Designing a Nanobody Against a Bacterial Dioxygenase Domain

The surface we want to hold here is chemically mixed. It carries several arginines and histidines, with oily residues set among them and a few acidic ones close by. A binder has to offer, position by position, a greasy side chain, a polar one or a charged one. The target is an Fe2OG dioxygenase domain-containing protein from Pseudomonadota, and the binder is a nanobody of 120 residues. Every structure and every outcome I describe was computed by a prediction model; nobody has measured binding in the lab.

The target sequence: MADALRRVGDGGATSLALLPADALAPLLAEARALPYRPAKPVVGQGDAAVHQDFDLTTEIPPGGALMALSWALNELIGAALADMRSPPLPGGFEINDYIVQRYRAGCAGMSPHRDHIRYTGLVAIVMLGGAGRFLVCDDRAGANEREIPTRPGDLLLMRAPGFQGRGDRPFHAVRDITADRYIIGLRHDARPERWTA

The starting nanobody: EVQLVESGGGLVQPGGSLRLSCAASGFTLSRRSMAWFRQAPGKEREFVAESLTDDLTFYGASVVGRFTMSRDDSKNTVYLQMNSLRAEDTAVYYCAAERPETPVAQFAYWGQGTLVTVSS

Folding the sequences together gives this model.
Amino acid sequence: MADALRRVGDGGATSLALLPADALAPLLAEARALPYRPAKPVVGQGDAAVHQDFDLTTEIPPGGALMALSWALNELIGAALADMRSPPLPGGFEINDYIVQRYRAGCAGMSPHRDHIRYTGLVAIVMLGGAGRFLVCDDRAGANEREIPTRPGDLLLMRAPGFQGRGDRPFHAVRDITADRYIIGLRHDARPERWTA
Amino acid sequence: EVQLVESGGGLVQPGGSLRLSCAASGFTLSRRSMAWFRQAPGKEREFVAESLTDDLTFYGASVVGRFTMSRDDSKNTVYLQMNSLRAEDTAVYYCAAERPETPVAQFAYWGQGTLVTVSS
Repeated sequence: MADALRRVGDGGATSLALLPADALAPLLAEARALPYRPAKPVVGQGDAAVHQDFDLTTEIPPGGALMALSWALNELIGAALADMRSPPLPGGFEINDYIVQRYRAGCAGMSPHRDHIRYTGLVAIVMLGGAGRFLVCDDRAGANEREIPTRPGDLLLMRAPGFQGRGDRPFHAVRDITADRYIIGLRHDARPERWTA
Repeated sequence: EVQLVESGGGLVQPGGSLRLSCAASGFTLSRRSMAWFRQAPGKEREFVAESLTDDLTFYGASVVGRFTMSRDDSKNTVYLQMNSLRAEDTAVYYCAAERPETPVAQFAYWGQGTLVTVSS
């Protein structure tokens, strides 16, 4: 974990093996049973538009395997940060935002984008099943595109605002979905709840 | 009807300081992400700073420690204080505002820009 956090500092995003195959089965079974809805197909306008071709849900069972994974991962990240001499997040990290996405085989995926500034510190994505390419790039046009390899059971980590005290973060995209891709996205939403009305 | 108007650009020597302003009209800042971007001749637009609140303000790697973004919601204005300026900071600086209801970073409104030239 600590080495992966250093690689995020150097390259903006990395992946590592997190879960063995027998740990995946209950997670994927839970993910398949969730109440998905289609994402809004276009967010924004003109050259700044983000195209989305996937299903999503935020309705995750509070006593289920996906929530248990989220808590365990939060403890693992917190322990790694506490063990680092110069932690990229000296105040720690708290997962409080959860999204599960399903990319059906043959869908267009998601065009290059950055997450909203309110998602701070670190973005964690656990690959639960299927196949697709996660790509990072320098801009919305996909400049200097490179793949972050992810297999079922891998964790992807990506820098978010506040990581190493900076606001820079890579553009990223999802393409080439060859089998129904299931992921859980785990973030910290830093918005004060009272002003989100 | 939404407008962003940048001001405060000009010529400054290396090591100098400059303060940019961006006055917003047609909306209130109080629940919007505001940003500064810059574009040097022949280069792509570069992220400089982004602020959702005073406590949620972040900088690009090339400017962190030298530039400070602030907001005055009562004046509907954001600022960029630029210190320790270098020749590579020469660019047109743009103010931008987000659309309020998006989970992705999406700057829908842009100013016309103000030129900053750092030259000896």

Residues are numbered straight along each chain, not by an antibody scheme. In the starting model, the binder's second loop laid phenylalanine 58 across the target's Ile117, Thr120, Pro161, Gly162 and Gly167, while glutamate 50 formed a salt bridge with target Arg169. The third loop, roughly residues 98 to 106, ran along target residues 113 to 118 and reached Val43 and Ala48. Each design below was built on the working design, meaning the best one so far.

The first design carried two swaps, serine 30 to proline and arginine 99 to tyrosine. In simulations of the complex, this pair was predicted to bind less favorably than the working design, which stayed as it was. Ser30, in the first loop, had no steady contact with the target, and Arg99 only grazed target Gln45. With both changed, the model could not place the binder with confidence. So little contact was at stake that the old interface doesn't explain the loss.

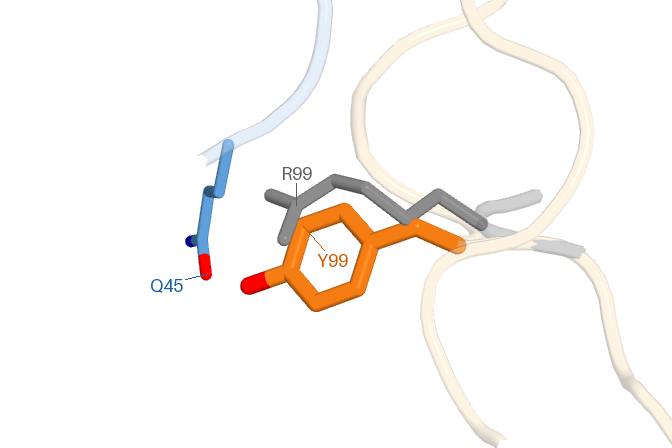
Arginine 99 to tyrosine near target Gln45, with the old side chain in gray, the new one in orange and the target in blue, the variant laid onto the earlier pose. These views use one predicted model apiece and draw its polar contacts as dashes; the text counts only contacts that most of the models share.

Next came phenylalanine 58 to tyrosine together with alanine 105 to tyrosine. As a result of this pair, predicted affinity was lost, and the working design was kept. Phe58 had been the broad hydrophobic contact I described, and Ala105 touched target Arg114 and shared a backbone-to-backbone hydrogen bond with it. Neither new tyrosine had a dependable placement. One possible reason is bulk, since a large ring replaced a very small side chain at 105, but the two swaps were never separated.

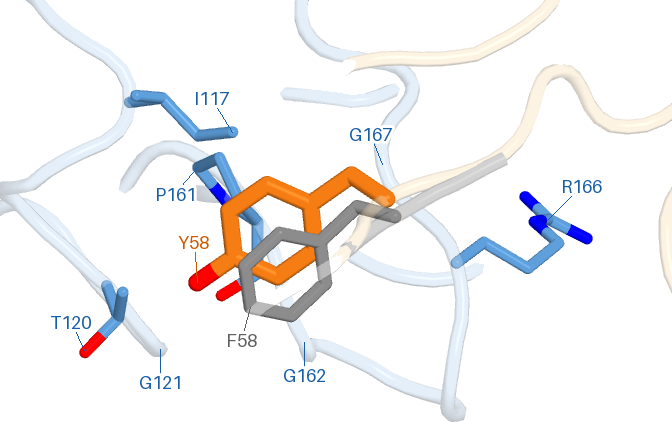
Phenylalanine 58 to tyrosine beside target Ile117, Thr120, Gly121, Pro161, Gly162, Arg166 and Gly167, the variant laid onto the earlier pose.

The third design paired leucine 52 to methionine with phenylalanine 58 to asparagine. Given these swaps, the binder was expected to hold the target worse, so it was set aside. Leu52 had rested on target His116, Ile117 and Arg191, and Phe58 on its oily stretch. No trustworthy pose came back. Asparagine has neither the ring's greasy surface nor a charge to offer in its place, which may have contributed.

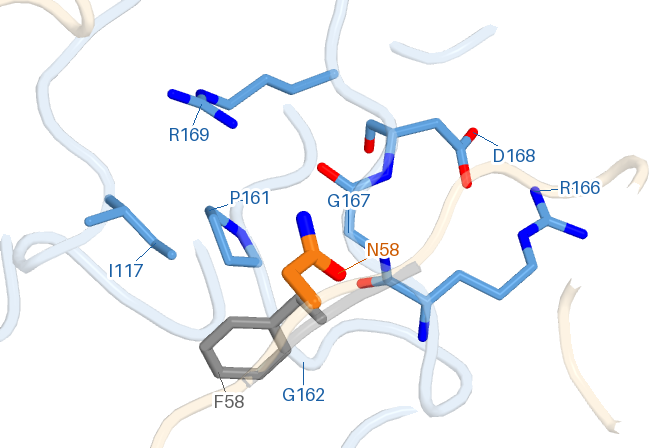
Phenylalanine 58 to asparagine beside target Ile117, Pro161, Gly162, Arg166, Gly167, Asp168 and Arg169, the variant laid onto the earlier pose.

Then leucine 56 to valine was tried with threonine 102 to valine. Applied to this binder, the pair yielded a looser predicted binder, and the working design stood. Leu56 had touched target Ala190, and Thr102 had used its backbone to hydrogen bond with Arg118. The model settled on no clear arrangement for either valine. Valine is shorter than leucine and may reach less well at 56, though we can't say which swap did the harm.

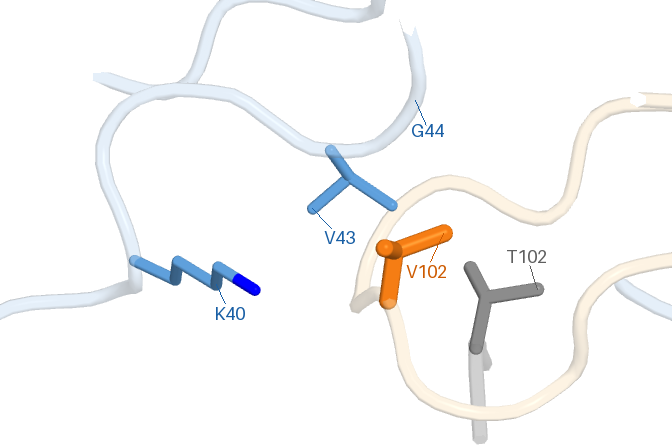
Threonine 102 to valine near target Lys40, Val43 and Gly44, the variant laid onto the earlier pose.

The fifth design made one swap, glutamate 50 to tryptophan. Per the model, it probably lowered affinity, so glutamate stayed. Glu50 sits in the second loop, where it paired with target Arg169 and also lay against Ile117. Tryptophan brings plenty of hydrophobic surface but no negative charge, so the likeliest cost was the salt bridge. The variant had no reliable pose to examine.

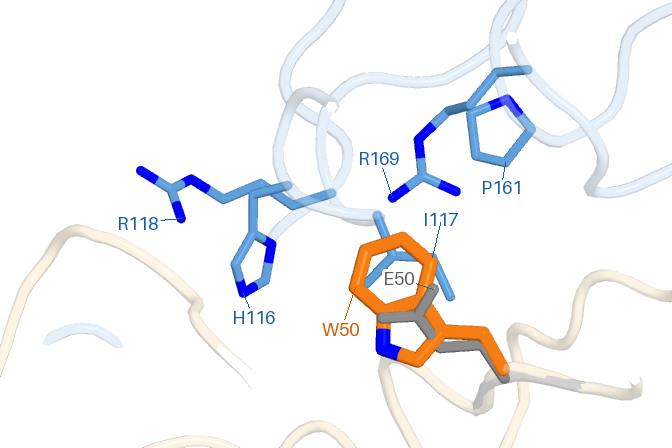
Glutamate 50 to tryptophan near target His116, Ile117, Arg118, Pro161 and Arg169, the variant laid onto the earlier pose.

Another single swap followed, glutamate 98 to proline, at the start of the third loop. With it, predicted binding went down, and the working design was unchanged. Glu98 had both touched target His116 and hydrogen bonded to it. Proline's side chain has no polar group to replace that bond, which probably counted against it. Once more, the complex could not be modelled with confidence.

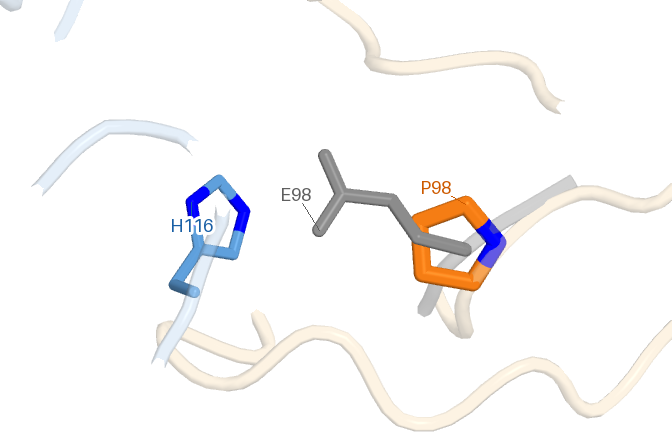
Glutamate 98 to proline near target His116, the variant laid onto the earlier pose.

Tyrosine 59 to aspartate came next, also alone. This variant was predicted to bind less favorably than the working design and was dropped. Tyr59's listed contact was a hydrogen bond between its own backbone and that of target Gly167. Many side chains could in principle allow such a bond, so the contacts don't tell us why aspartate came out worse here. The model gave no firm placement for it.

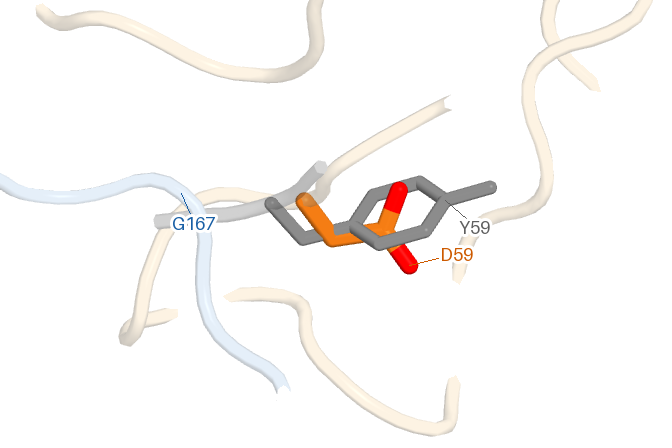
Tyrosine 59 to aspartate near target Gly167.

Position 50 then came up again, this time with glutamate to valine. Predicted affinity was lost as a result, and glutamate was kept again. Valine is much smaller than tryptophan, yet the two share one feature: neither can form a salt bridge with target Arg169. That both came out worse fits the idea that the charge matters here. As with tryptophan, the pose was uncertain.

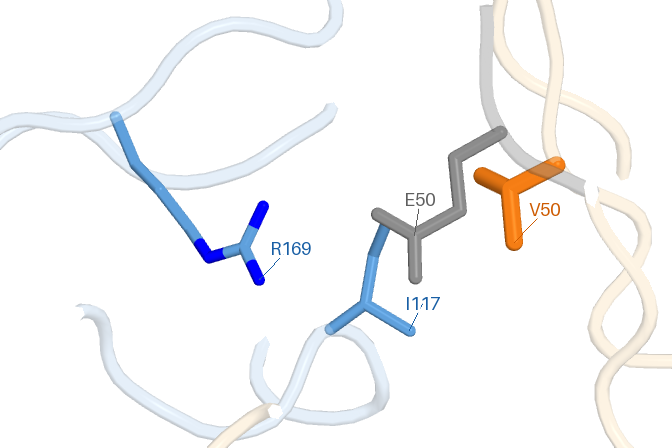
Glutamate 50 to valine near target Ile117 and Arg169.

Position 58 came back as well, with phenylalanine to aspartate on its own. If this swap is applied, the model expects binding to go up, and by a large margin, so it became the working design. The greasy contacts with Ile117, Thr120, Pro161 and Gly162 gave way to salt bridges with target Arg114 and Arg169, plus contact with Gly167 and Asp168. The whole pose shifted, and Glu50 now reached Arg114 too. A negative charge beside two arginines is the natural explanation.

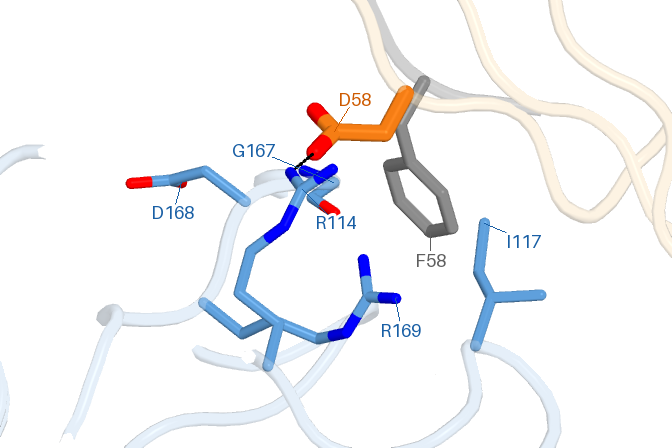
Phenylalanine 58 to aspartate near target Arg114, Ile117, Gly167, Asp168 and Arg169, the old binder laid onto the new pose.

On that background, four swaps arrived together: serine 33 to arginine, proline 100 to phenylalanine, glutamine 106 to tyrosine and phenylalanine 107 to serine. They yielded a much looser predicted binder, and the working design held. Gln106 had lain against target Val43 and Gly44, its side chain bonding to Gly44's backbone, while Phe107 had rested on Ala48 and shared a backbone bond with Gln45. Ser33 and Pro100 had made only faint contact. No confident pose emerged, and with four changes the blame can't be assigned.

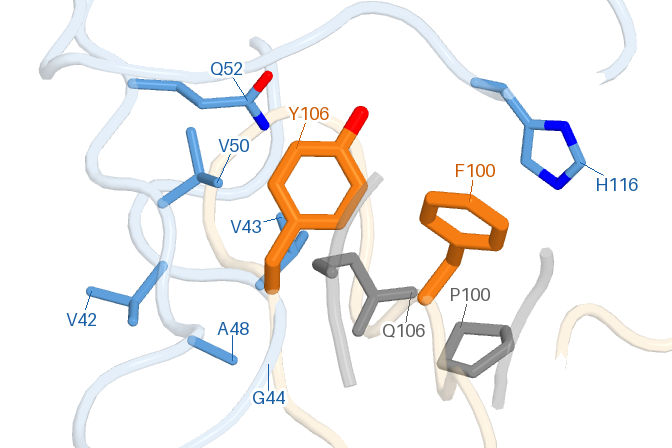
Glutamine 106 to tyrosine and proline 100 to phenylalanine near target Val42, Val43, Gly44, Ala48, Val50, Gln52 and His116, the variant laid onto the earlier pose.

The next design joined threonine 102 to glutamate with valine 104 to isoleucine. Per the model, the pair probably lowered affinity, so neither was carried forward. Locally they looked promising: Glu102 gained a salt bridge with target Lys40, and Ile104 touched Val43 and Met110 as well as Val50 and His113. Elsewhere, though, the binder's Glu101 lost its salt bridge with Arg118, and Leu52 lost His116. Those losses may have outweighed the gains.

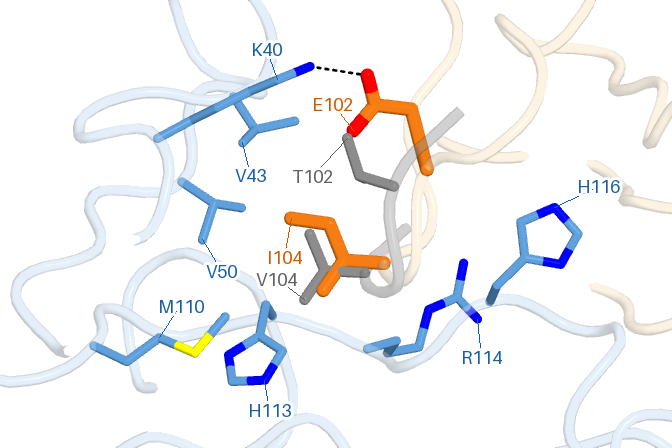
Valine 104 to isoleucine and threonine 102 to glutamate near target Lys40, Val43, Val50, Met110, His113, Arg114 and His116.

Two trims to alanine followed, at serine 33 and glutamine 106. Given both, the binder was predicted to hold the target better, and it became the working design. Position 33 still only brushed His116 and Ile117. Ala106 kept Val43 but gave up Gly44 and the hydrogen bond there, and Glu101 lost its salt bridges with Arg118 and Arg191. In return, Leu56 gained Ile117 and Val104 gained Val43. The tally of contacts doesn't clearly account for the improvement.

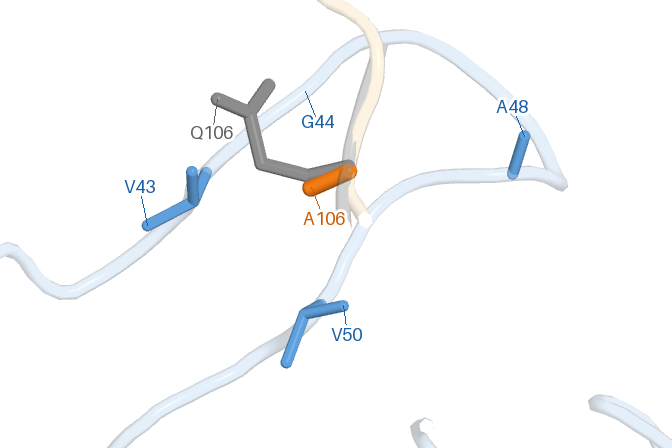
Glutamine 106 to alanine near target Val43, Gly44, Ala48 and Val50.

Then came glutamate 50 to serine, leucine 52 to tyrosine, leucine 56 to arginine and phenylalanine 107 to leucine. In simulations, this set was predicted to bind far less favorably, and the working design remained. Glu50 had been bridging Arg114 and Arg169, and Leu56 had been lying on Ile117, Thr120 and Pro161. Serine carries no charge, and arginine at 56 adds a positive one to a site already rich in arginine; either could have hurt. The model found no dependable pose.

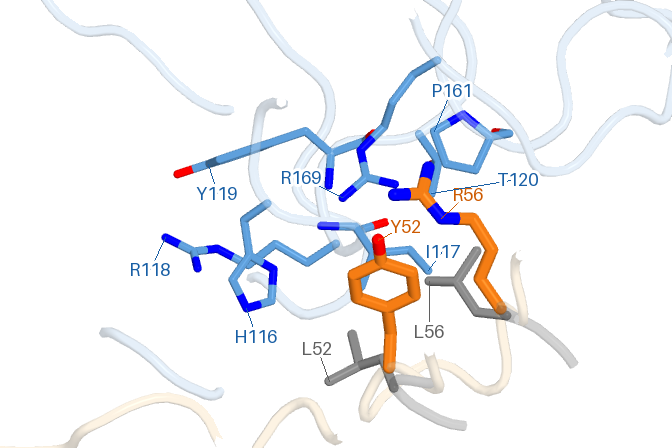
Leucine 52 to tyrosine and leucine 56 to arginine near target His116, Ile117, Arg118, Tyr119, Thr120, Pro161 and Arg169, the variant laid onto the earlier pose.

Leucine 56 to alanine was next, alongside aspartate 58 to glutamate. Predicted affinity dropped sharply, and the pair was rejected. Glu58 kept both salt bridges, to Arg114 and Arg169, and even added a hydrogen bond to the backbone of Arg169. Ala56, by contrast, only skimmed Ile117 and lost Thr120 and Pro161. That makes the shortened side chain at 56 the likelier culprit, though neither swap was tested alone.

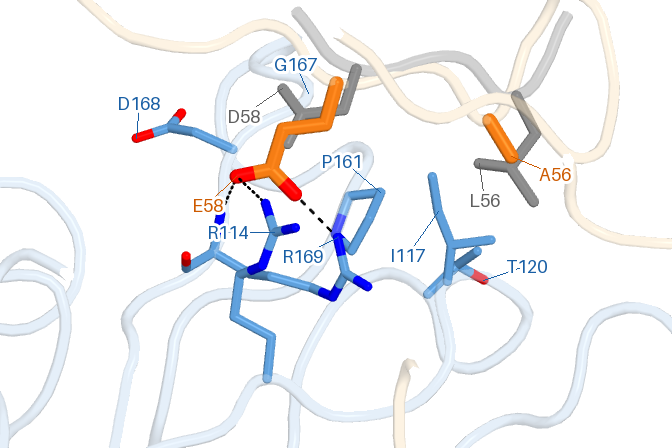
Aspartate 58 to glutamate and leucine 56 to alanine near target Arg114, Ile117, Thr120, Pro161, Gly167, Asp168 and Arg169.

The following design changed four residues in and beside the third loop: proline 103 to glutamate, alanine 105 to aspartate, phenylalanine 107 to tyrosine and alanine 108 to aspartate. With these applied, predicted binding went up, and the set was carried forward. Glu103 formed salt bridges with target Arg118 and Arg187, and Asp105 with Arg114 and Arg140, while both kept their backbone bonds. Asp108's side chain added a bond to Gly44's backbone. Tyr107 lost its backbone bond with Gln45, and a few oily contacts faded. The new acid-to-arginine pairs probably helped most, but the four swaps were not separated.

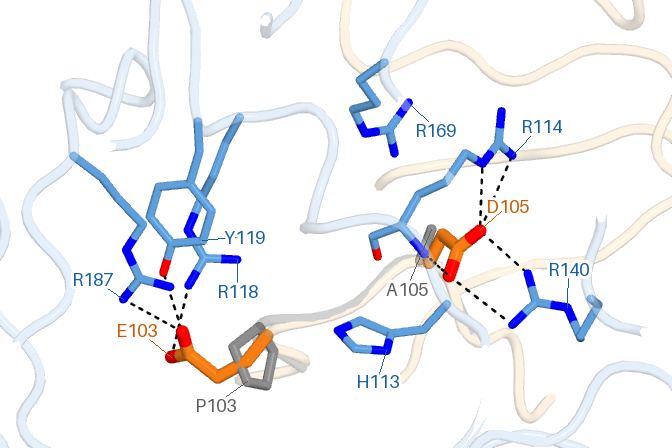
Alanine 105 to aspartate and proline 103 to glutamate near target His113, Arg114, Arg118, Tyr119, Arg140, Arg169 and Arg187.

That last working design is the overall best, predicted to bind far better than the start, with a confidently modelled interface.

The finished nanobody: EVQLVESGGGLVQPGGSLRLSCAASGFTLSRRAMAWFRQAPGKEREFVAESLTDDLTDYGASVVGRFTMSRDDSKNTVYLQMNSLRAEDTAVYYCAAERPETEVDAYDYWGQGTLVTVSS

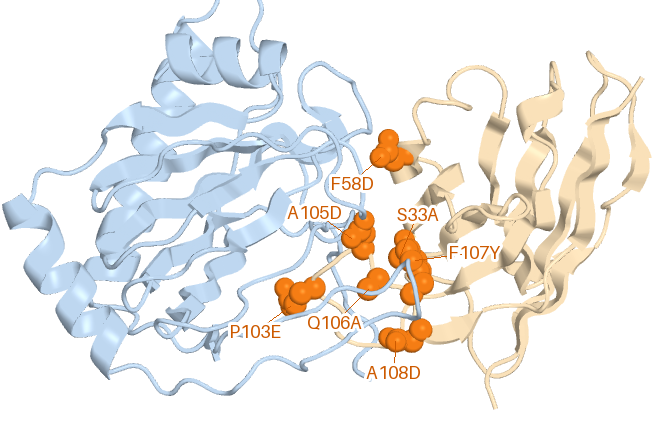
The whole final complex, target in pale blue and binder in pale orange, with side chains that differ from the start shown as orange spheres.

So what does this target want from a binder? Above all, the predictions favor acids facing its arginines. Position 50 should stay glutamate: tryptophan and valine each came out worse alone, and serine did so in company. Position 58 favors aspartate, the one swap there with a clear solo result; tyrosine and asparagine lost in pairs, and glutamate lost beside a change at 56, so it remains open. Glutamate at 103 and aspartate at 105 look valuable for the same reason, though they arrived together. Glutamate 98 is worth keeping for His116.

Charge isn't the whole story. Leucine at 56 appears to supply useful greasy contact, since valine, alanine and arginine all appeared in losing designs, if never alone. Small alanines at 33 and 106 came in an improved design, whereas arginine and tyrosine there came in a losing set. Be wary of adding acid just anywhere: aspartate at 59 lost on its own, and glutamate at 102 lost alongside isoleucine 104 despite a new salt bridge. The predictions favor acids placed where they meet an arginine without disturbing the contacts around them.